Researcher: The target is a DUF1214 domain-containing protein: MRATPGSSRPSPRHRAMFRRRAGGGSLYWFTAHDREGEYLDGARDYTLTVPLPAPAALFWSVTVYDALTRSQILTDQNLAALRSLFELTAAPDATEITLRFGPEQPADGPDRWIKTIPGRGWFAYLRLYGPTEPAFDGTWRPGDVTAG

The starting binder is this nanobody: EVQLLESGGGEVQPGGSLRLSCAASGFTFSDYDMSWYRQAPGKQREWVSTILFFGPTDYAESVKGRFTISRDNAKNTLYLQMSSLRAEDTAVYYCAAREVVDGMAINHDESEYQYWGQGTLVTVKP

Predicted complex (target, then binder):
Amino acid sequence: MRATPGSSRPSPRHRAMFRRRAGGGSLYWFTAHDREGEYLDGARDYTLTVPLPAPAALFWSVTVYDALTRSQILTDQNLAALRSLFELTAAPDATEITLRFGPEQPADGPDRWIKTIPGRGWFAYLRLYGPTEPAFDGTWRPGDVTAG
Amino acid sequence: EVQLLESGGGEVQPGGSLRLSCAASGFTFSDYDMSWYRQAPGKQREWVSTILFFGPTDYAESVKGRFTISRDNAKNTLYLQMSSLRAEDTAVYYCAAREVVDGMAINHDESEYQYWGQGTLVTVKP
């Protein structure tokens, strides 16, 4: 089974991906599993910590998709993406920012949160627009999606 | 055994259209990113277009607005609709498949593609 939500556990020999390729105007990371290797479950709470500054000359975003339909998630929040220019603004000296995913609004409010659907798997991708050198030389990556 | 088999190449006049197909077998097509590459005589192979396993597409600047990539997961087939063809589009066109890998930066590097077809020739007459 290799489908989203069932992606396989690959061997990470991927230095070739960090060749001098800044073409296409974007670079992205895909995830359908948490740090423990479990599929992302819409009934559970998760966080994703992104080191700042992200290596994007224009902006960056994280978008959530339903694992079965493969469409952007649709909930009463009407929000499938968090974007650096809007939902994810940070203090100029911040070294990271934490995004939240789960079926209920976090206790401290709705900031940096995408509502997920109990009973539904999901996946996400982080996209850098205008990626800069740290995106390609292995010195920067987003953190893992972590349950809890 | 994995196979990617391109078809639909041929000769066409400038400004004309062609549709390429790539029939895939031997792997779970719907779980793979798919791309077209092309190689003109005497040149290095270059990326043309990608369609991700969940639908989003991207194009090389030289073909944007003229070419459309699509996939039919029920038929295990990748397509490239080419319009407004020019002499510089003359090349052998290759279908390629890439395994989706969690947590990795992804670009258009050929080394990320595990499976390749043998190609189909497109000739745009001068």

Numbering each chain sequentially, how does it sit?

Modeller: Its CDR3 runs along a target strand, with G103 and I106 making backbone hydrogen bonds to target F30 and Y28. In CDR2, F53 and F54 lie against a largely aromatic patch, while CDR1's D31 forms a salt bridge with target R70. All structures and binding effects here are computed, not measured, and may be mistaken.

Researcher: D102N: keep or toss, binding-wise?

Modeller: Either; predicted binding is about the same. Like aspartate, asparagine hydrogen-bonds to the backbone of target A32 and H33, suggesting the charge is dispensable. The start remains the parent sequence, on which variants are built.

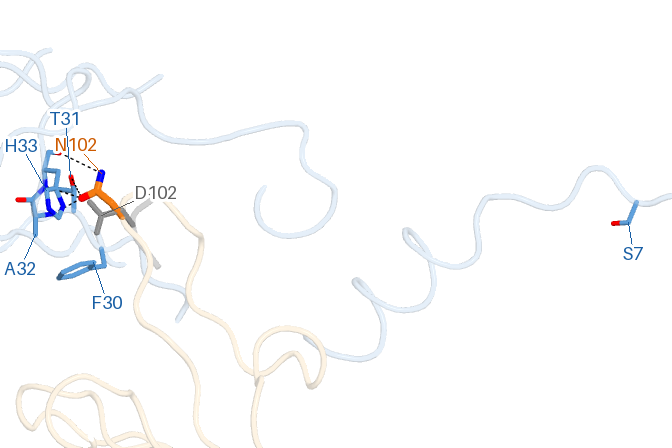
D102N near target T31, A32 and H33, with the old side chain gray, the new orange and target residues blue. These views use one predicted model apiece and draw its polar contacts as dashes; some don't hold up in repeat predictions, and the text doesn't count them.

Researcher: Does M104D reduce binding?

Modeller: No, it is predicted to hold. Both side chains only graze the target around Y28 to F30, which may explain this CDR3 position's tolerance. The parent sequence stays.

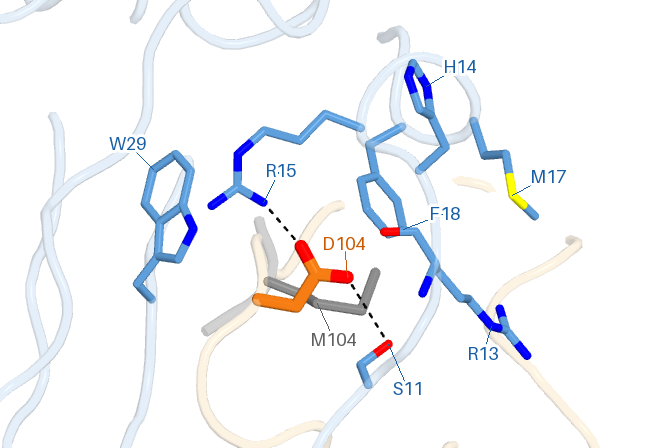
M104D near target S11, R13 and W29.

Researcher: Is the interaction likely to be reinforced by D102V?

Modeller: No, it is modelled as roughly unchanged, so D102 stays. Valine rests on target F30 and gives up aspartate's hydrogen bonds. New contacts elsewhere, including binder V101 against target R9, may compensate.

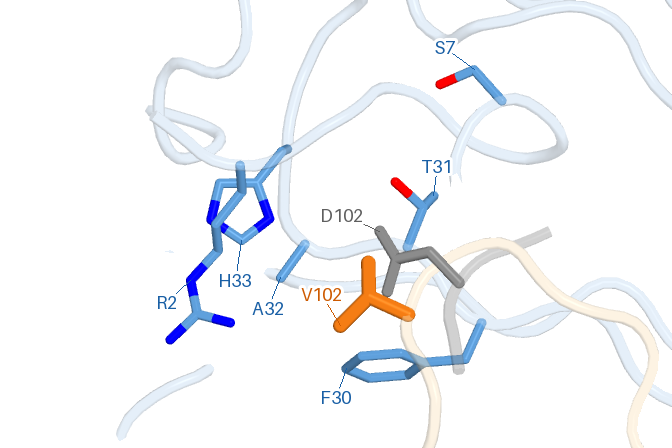
D102V beside target F30 to H33.

Researcher: Assume F54M/D109W were introduced. Is binding predicted to drop?

Modeller: Yes, it is predicted to drop. Methionine retains target Y65, F123 and Y125 but loses R70. In CDR3, tryptophan forfeits the salt bridge to target R19 and finds no stable partner. Either loss could matter.

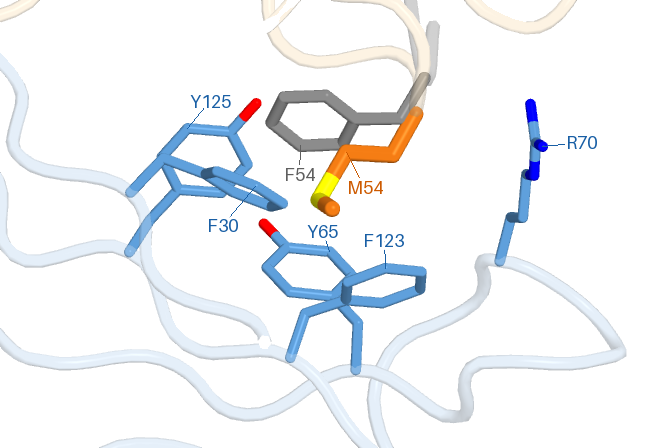
F54M among target Y65, R70, F123 and Y125.

Researcher: Keep or toss F53M/I106Y?

Modeller: Keep; predicted binding improves, and both edits enter the parent sequence. Locally, it is unclear why: methionine loses phenylalanine's packing against target F30, R70 and F123, and tyrosine retains only the backbone bond to target Y28. The gain may come from a shifted pose, which brings binder W47 and D58 onto target G25.

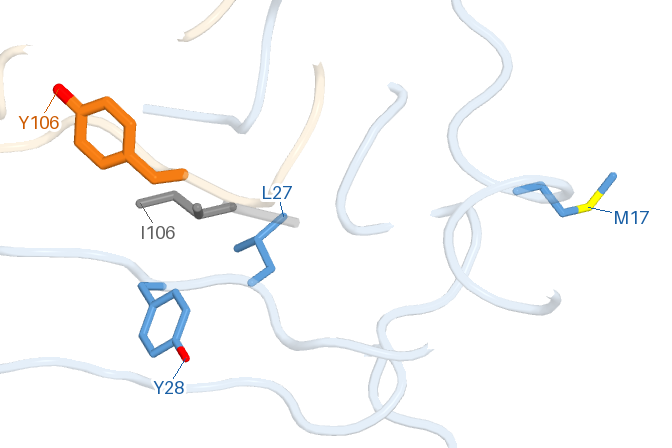
I106Y near target M17, L27 and Y28.

Researcher: Does D109H reduce binding?

Modeller: Yes, in the prediction it does. Aspartate now only brushes target R19, whereas histidine lies against target R21 to G23. However, binder N107 and H108 lose hydrogen bonds to the target backbone, perhaps outweighing that packing.

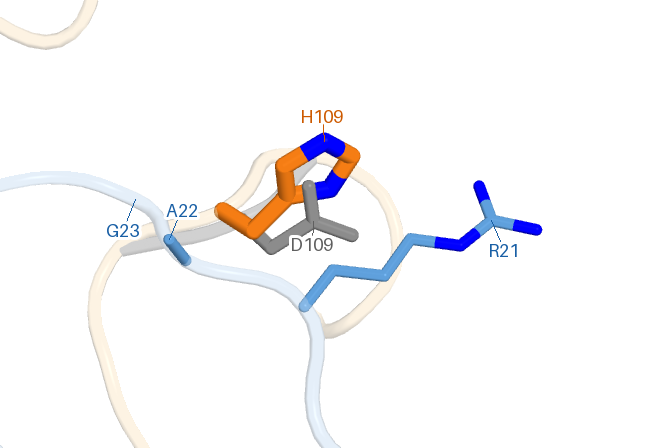
D109H near target R21, A22 and G23, with the old binder laid onto the new pose.

Researcher: Is Y106V likely to strengthen the interaction?

Modeller: No, it is expected to undermine it. Valine keeps the backbone bond to target Y28 and even adds packing there, so the contacts do not explain the preference for tyrosine.

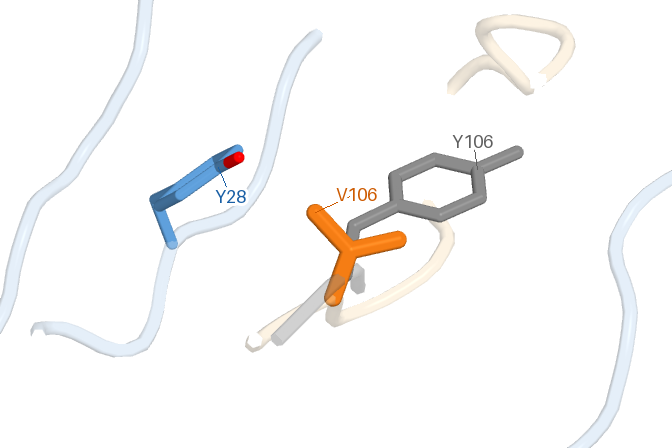
Y106V beside target Y28.

Researcher: Suppose L52H were introduced. Would binding drop?

Modeller: Yes, it is predicted to fall. This CDR2 leucine sits against target Y28 and Y125; histidine keeps both and hydrogen-bonds to Y28. Burying a polar ring may cost more than that bond returns, and binder F54 and N107 also lose contacts.

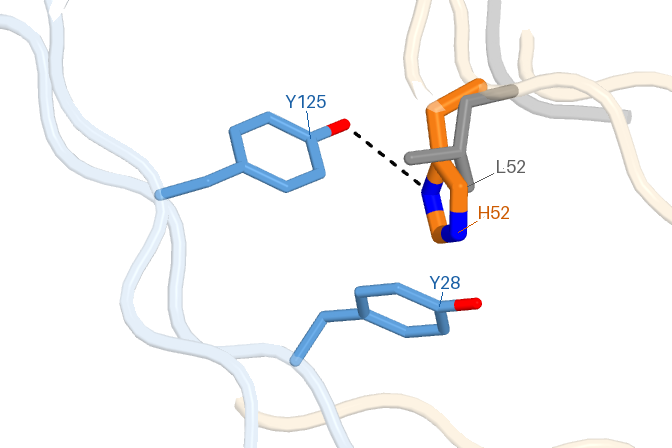
L52H beside target Y28 and Y125.

Researcher: D58E/S111E: keep or toss?

Modeller: Toss; predicted binding worsens. In CDR2, E58 preserves the salt bridge to target R127 but loses aspartate's hydrogen bonds to target S26. In CDR3, previously unengaged position 111 just reaches target R19. The longer acid may fit poorly at 58, though neither edit is isolated.

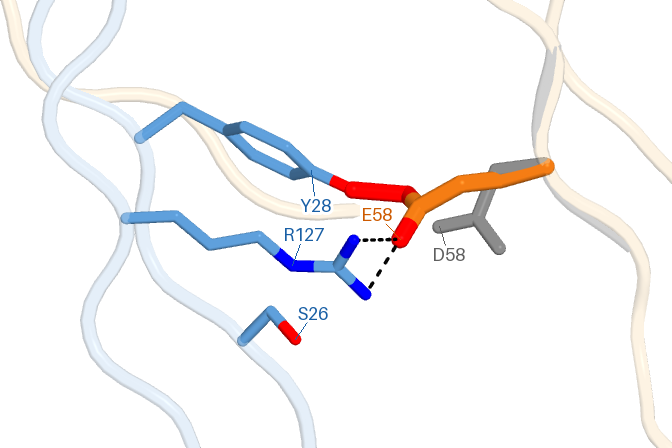
D58E near target S26, Y28 and R127, with the old binder laid onto the new pose.

Researcher: Does D102I/E112L reduce binding?

Modeller: Yes, predicted binding falls sharply, and no reliable pose emerges. Isoleucine cannot make aspartate's side-chain bonds to target T31 through H33, while E112 in CDR3 has no stable contact to lose. Since valine is tolerated at 102 in the starting design, those bonds alone may not explain the fall.

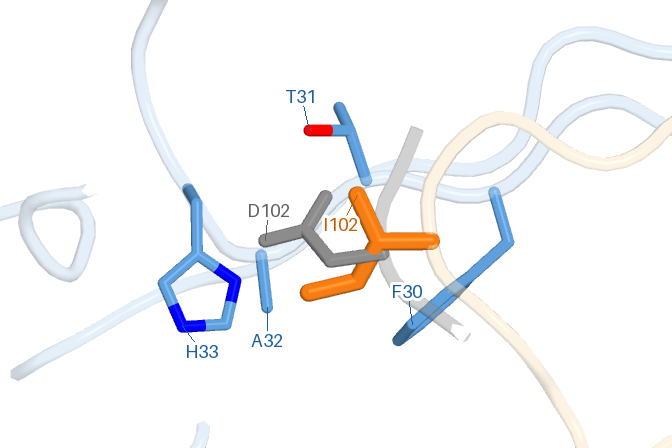
D102I beside target F30 to H33.

Researcher: Is the interaction likely to be reinforced by A105M?

Modeller: Yes, it is predicted to strengthen, and the edit joins the parent sequence. This CDR3 alanine contacts target L27 and W29. Methionine keeps both and reaches target W140 and R141, so its longer, flexible side chain probably fills more of this largely hydrophobic surface.

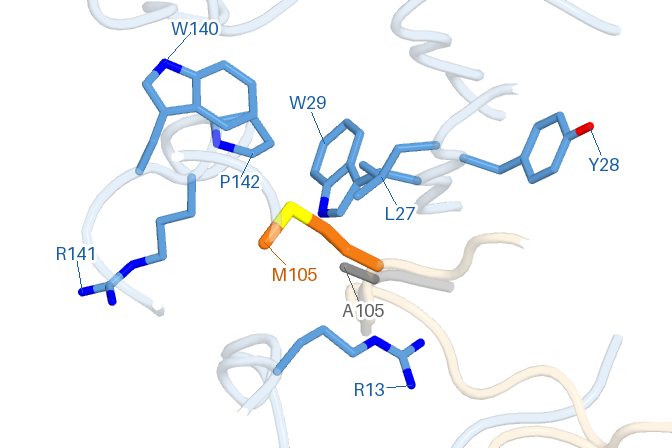
A105M among target L27, W29, W140 and R141.

Researcher: Assume F54Y were made. Is binding expected to drop?

Modeller: Yes, it is predicted to weaken. Tyrosine retains target R70, F123 and Y125 but trades Y65 for F30. Its added hydroxyl may be awkward to accommodate among these rings.

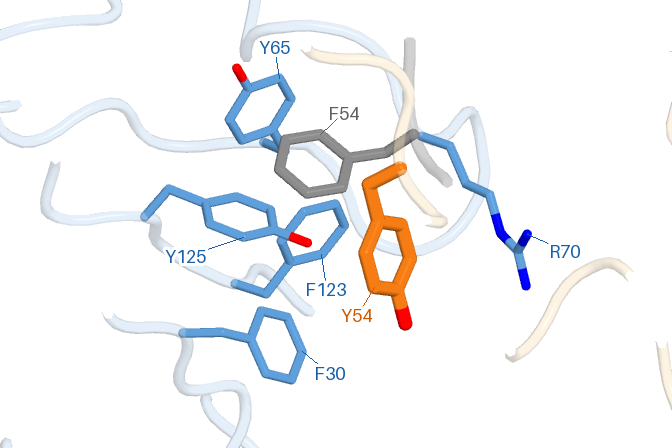
F54Y among target F30, Y65, R70, F123 and Y125.

Researcher: H108G: keep or toss?

Modeller: Keep; predicted binding improves greatly, giving a new parent sequence. Histidine contacts target G25, S26 and Y28, whereas glycine scarcely meets S26. But CDR3 resettles: M105 replaces Y106 as backbone partner of target Y28, M104 takes over target L27, W29 and W140, and Y106 lies against target L27 and F136. Glycine's small size and backbone freedom plausibly allow this change of register.

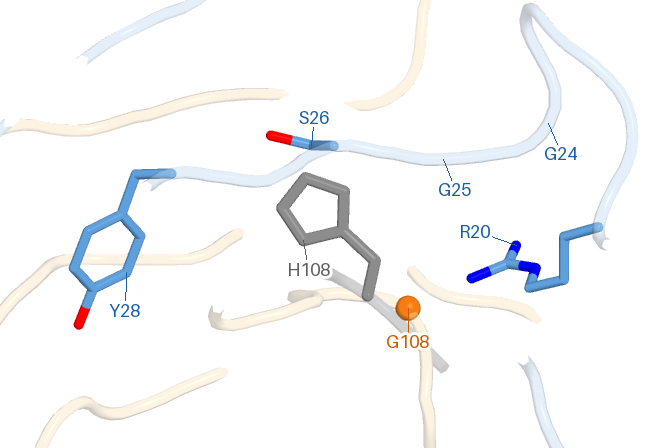
H108G near target G24, G25, S26 and Y28.

Researcher: Does M105Y reduce binding?

Modeller: Yes, it reduces modelled binding. Both residues pack against target Y28 and bond to its backbone, but binder Y106 and N107 lose hydrogen bonds to target A135 and S26. The rigid ring may displace its neighbours.

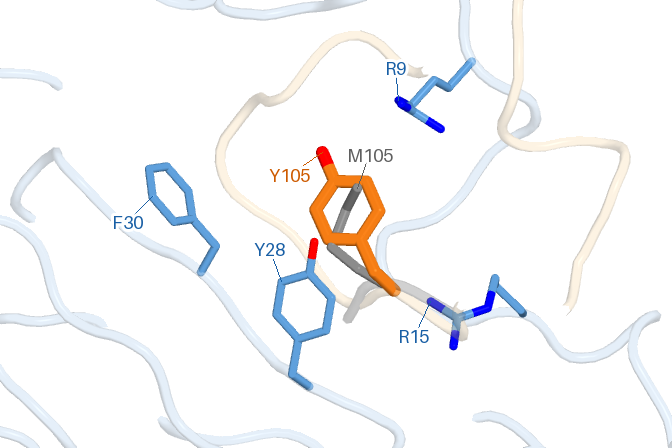
M105Y near target Y28 and F30.

Researcher: Is R98K/G103P likely to reinforce the interaction?

Modeller: No, it is predicted to undermine it severely, leaving no trustworthy pose. In CDR3, R98 only skims target Y28, while G103 pairs with the backbone of target F30. Proline lacks an amide hydrogen and restricts the backbone, making it the likelier cause, although lysine could contribute.

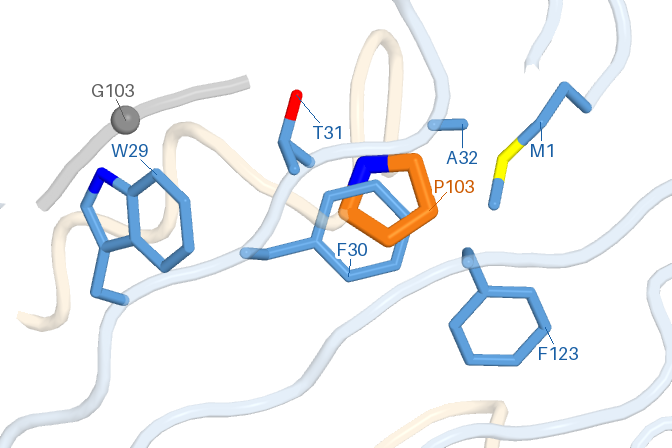
G103P near target W29, F30 and T31, with the variant laid onto the earlier design's pose.

Researcher: With F54L/S111L, would binding drop?

Modeller: Yes, a steep drop is predicted. L54 keeps target Y65, F123 and Y125 and gains R70, but loses Y28 and F30. L111 loses serine's faint contact with target R15. Leucine may be too small to span the aromatic patch, though the two effects cannot be separated.

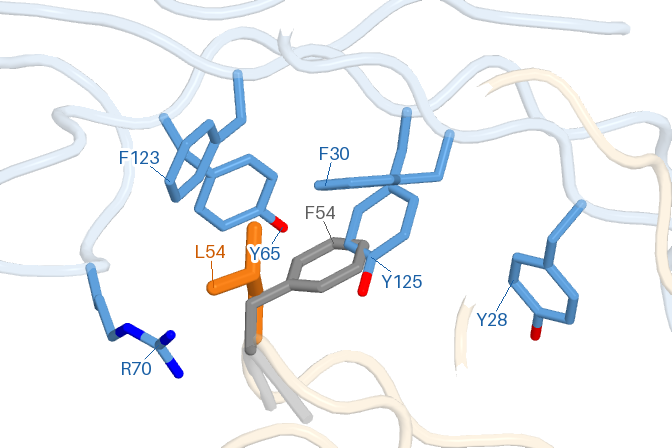
F54L among target Y28, F30, Y65, F123 and Y125.

Researcher: Which design comes out best overall?

Modeller: The one carrying F53M/A105M/I106Y/H108G, which has a confidently modelled interface and far better predicted binding than the start: EVQLLESGGGEVQPGGSLRLSCAASGFTFSDYDMSWYRQAPGKQREWVSTILMFGPTDYAESVKGRFTISRDNAKNTLYLQMSSLRAEDTAVYYCAAREVVDGMMYNGDESEYQYWGQGTLVTVKP

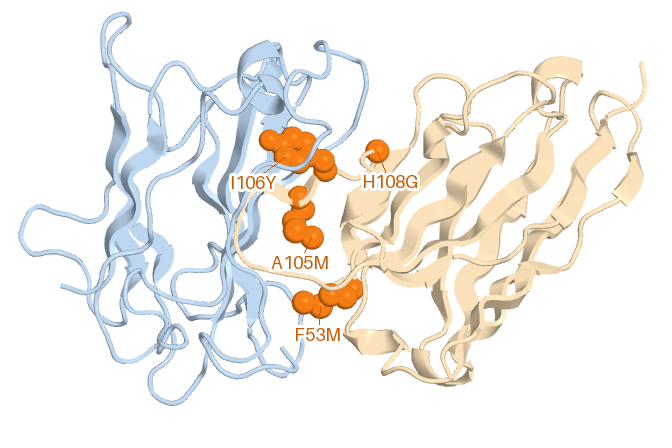
The final complex, with the target pale blue, the binder pale orange and side chains that differ from the start as orange spheres.

Researcher: What does this target want from a binder?

Modeller: The predictions favor a CDR3 that pairs backbone to backbone with target F30, Y28 and S26, through binder G103, M105 and N107, with glycine at 108. Methionine suits 105 and tyrosine 106, while M104 covers target L27, W29 and W140. Binder D102 supplies hydrogen bonds, though the starting design tolerates asparagine or valine there.

In CDR2, they favor leucine at 52 and phenylalanine at 54 against the target's aromatic patch, and probably a short acid at 58 between target S26 and R127.

They argue against histidine at binder 52 or 109, tyrosine at 54 or 105, valine at 106 and, less certainly, proline at 103. Extra contacts at one position seem to count for less than how the whole loop fits.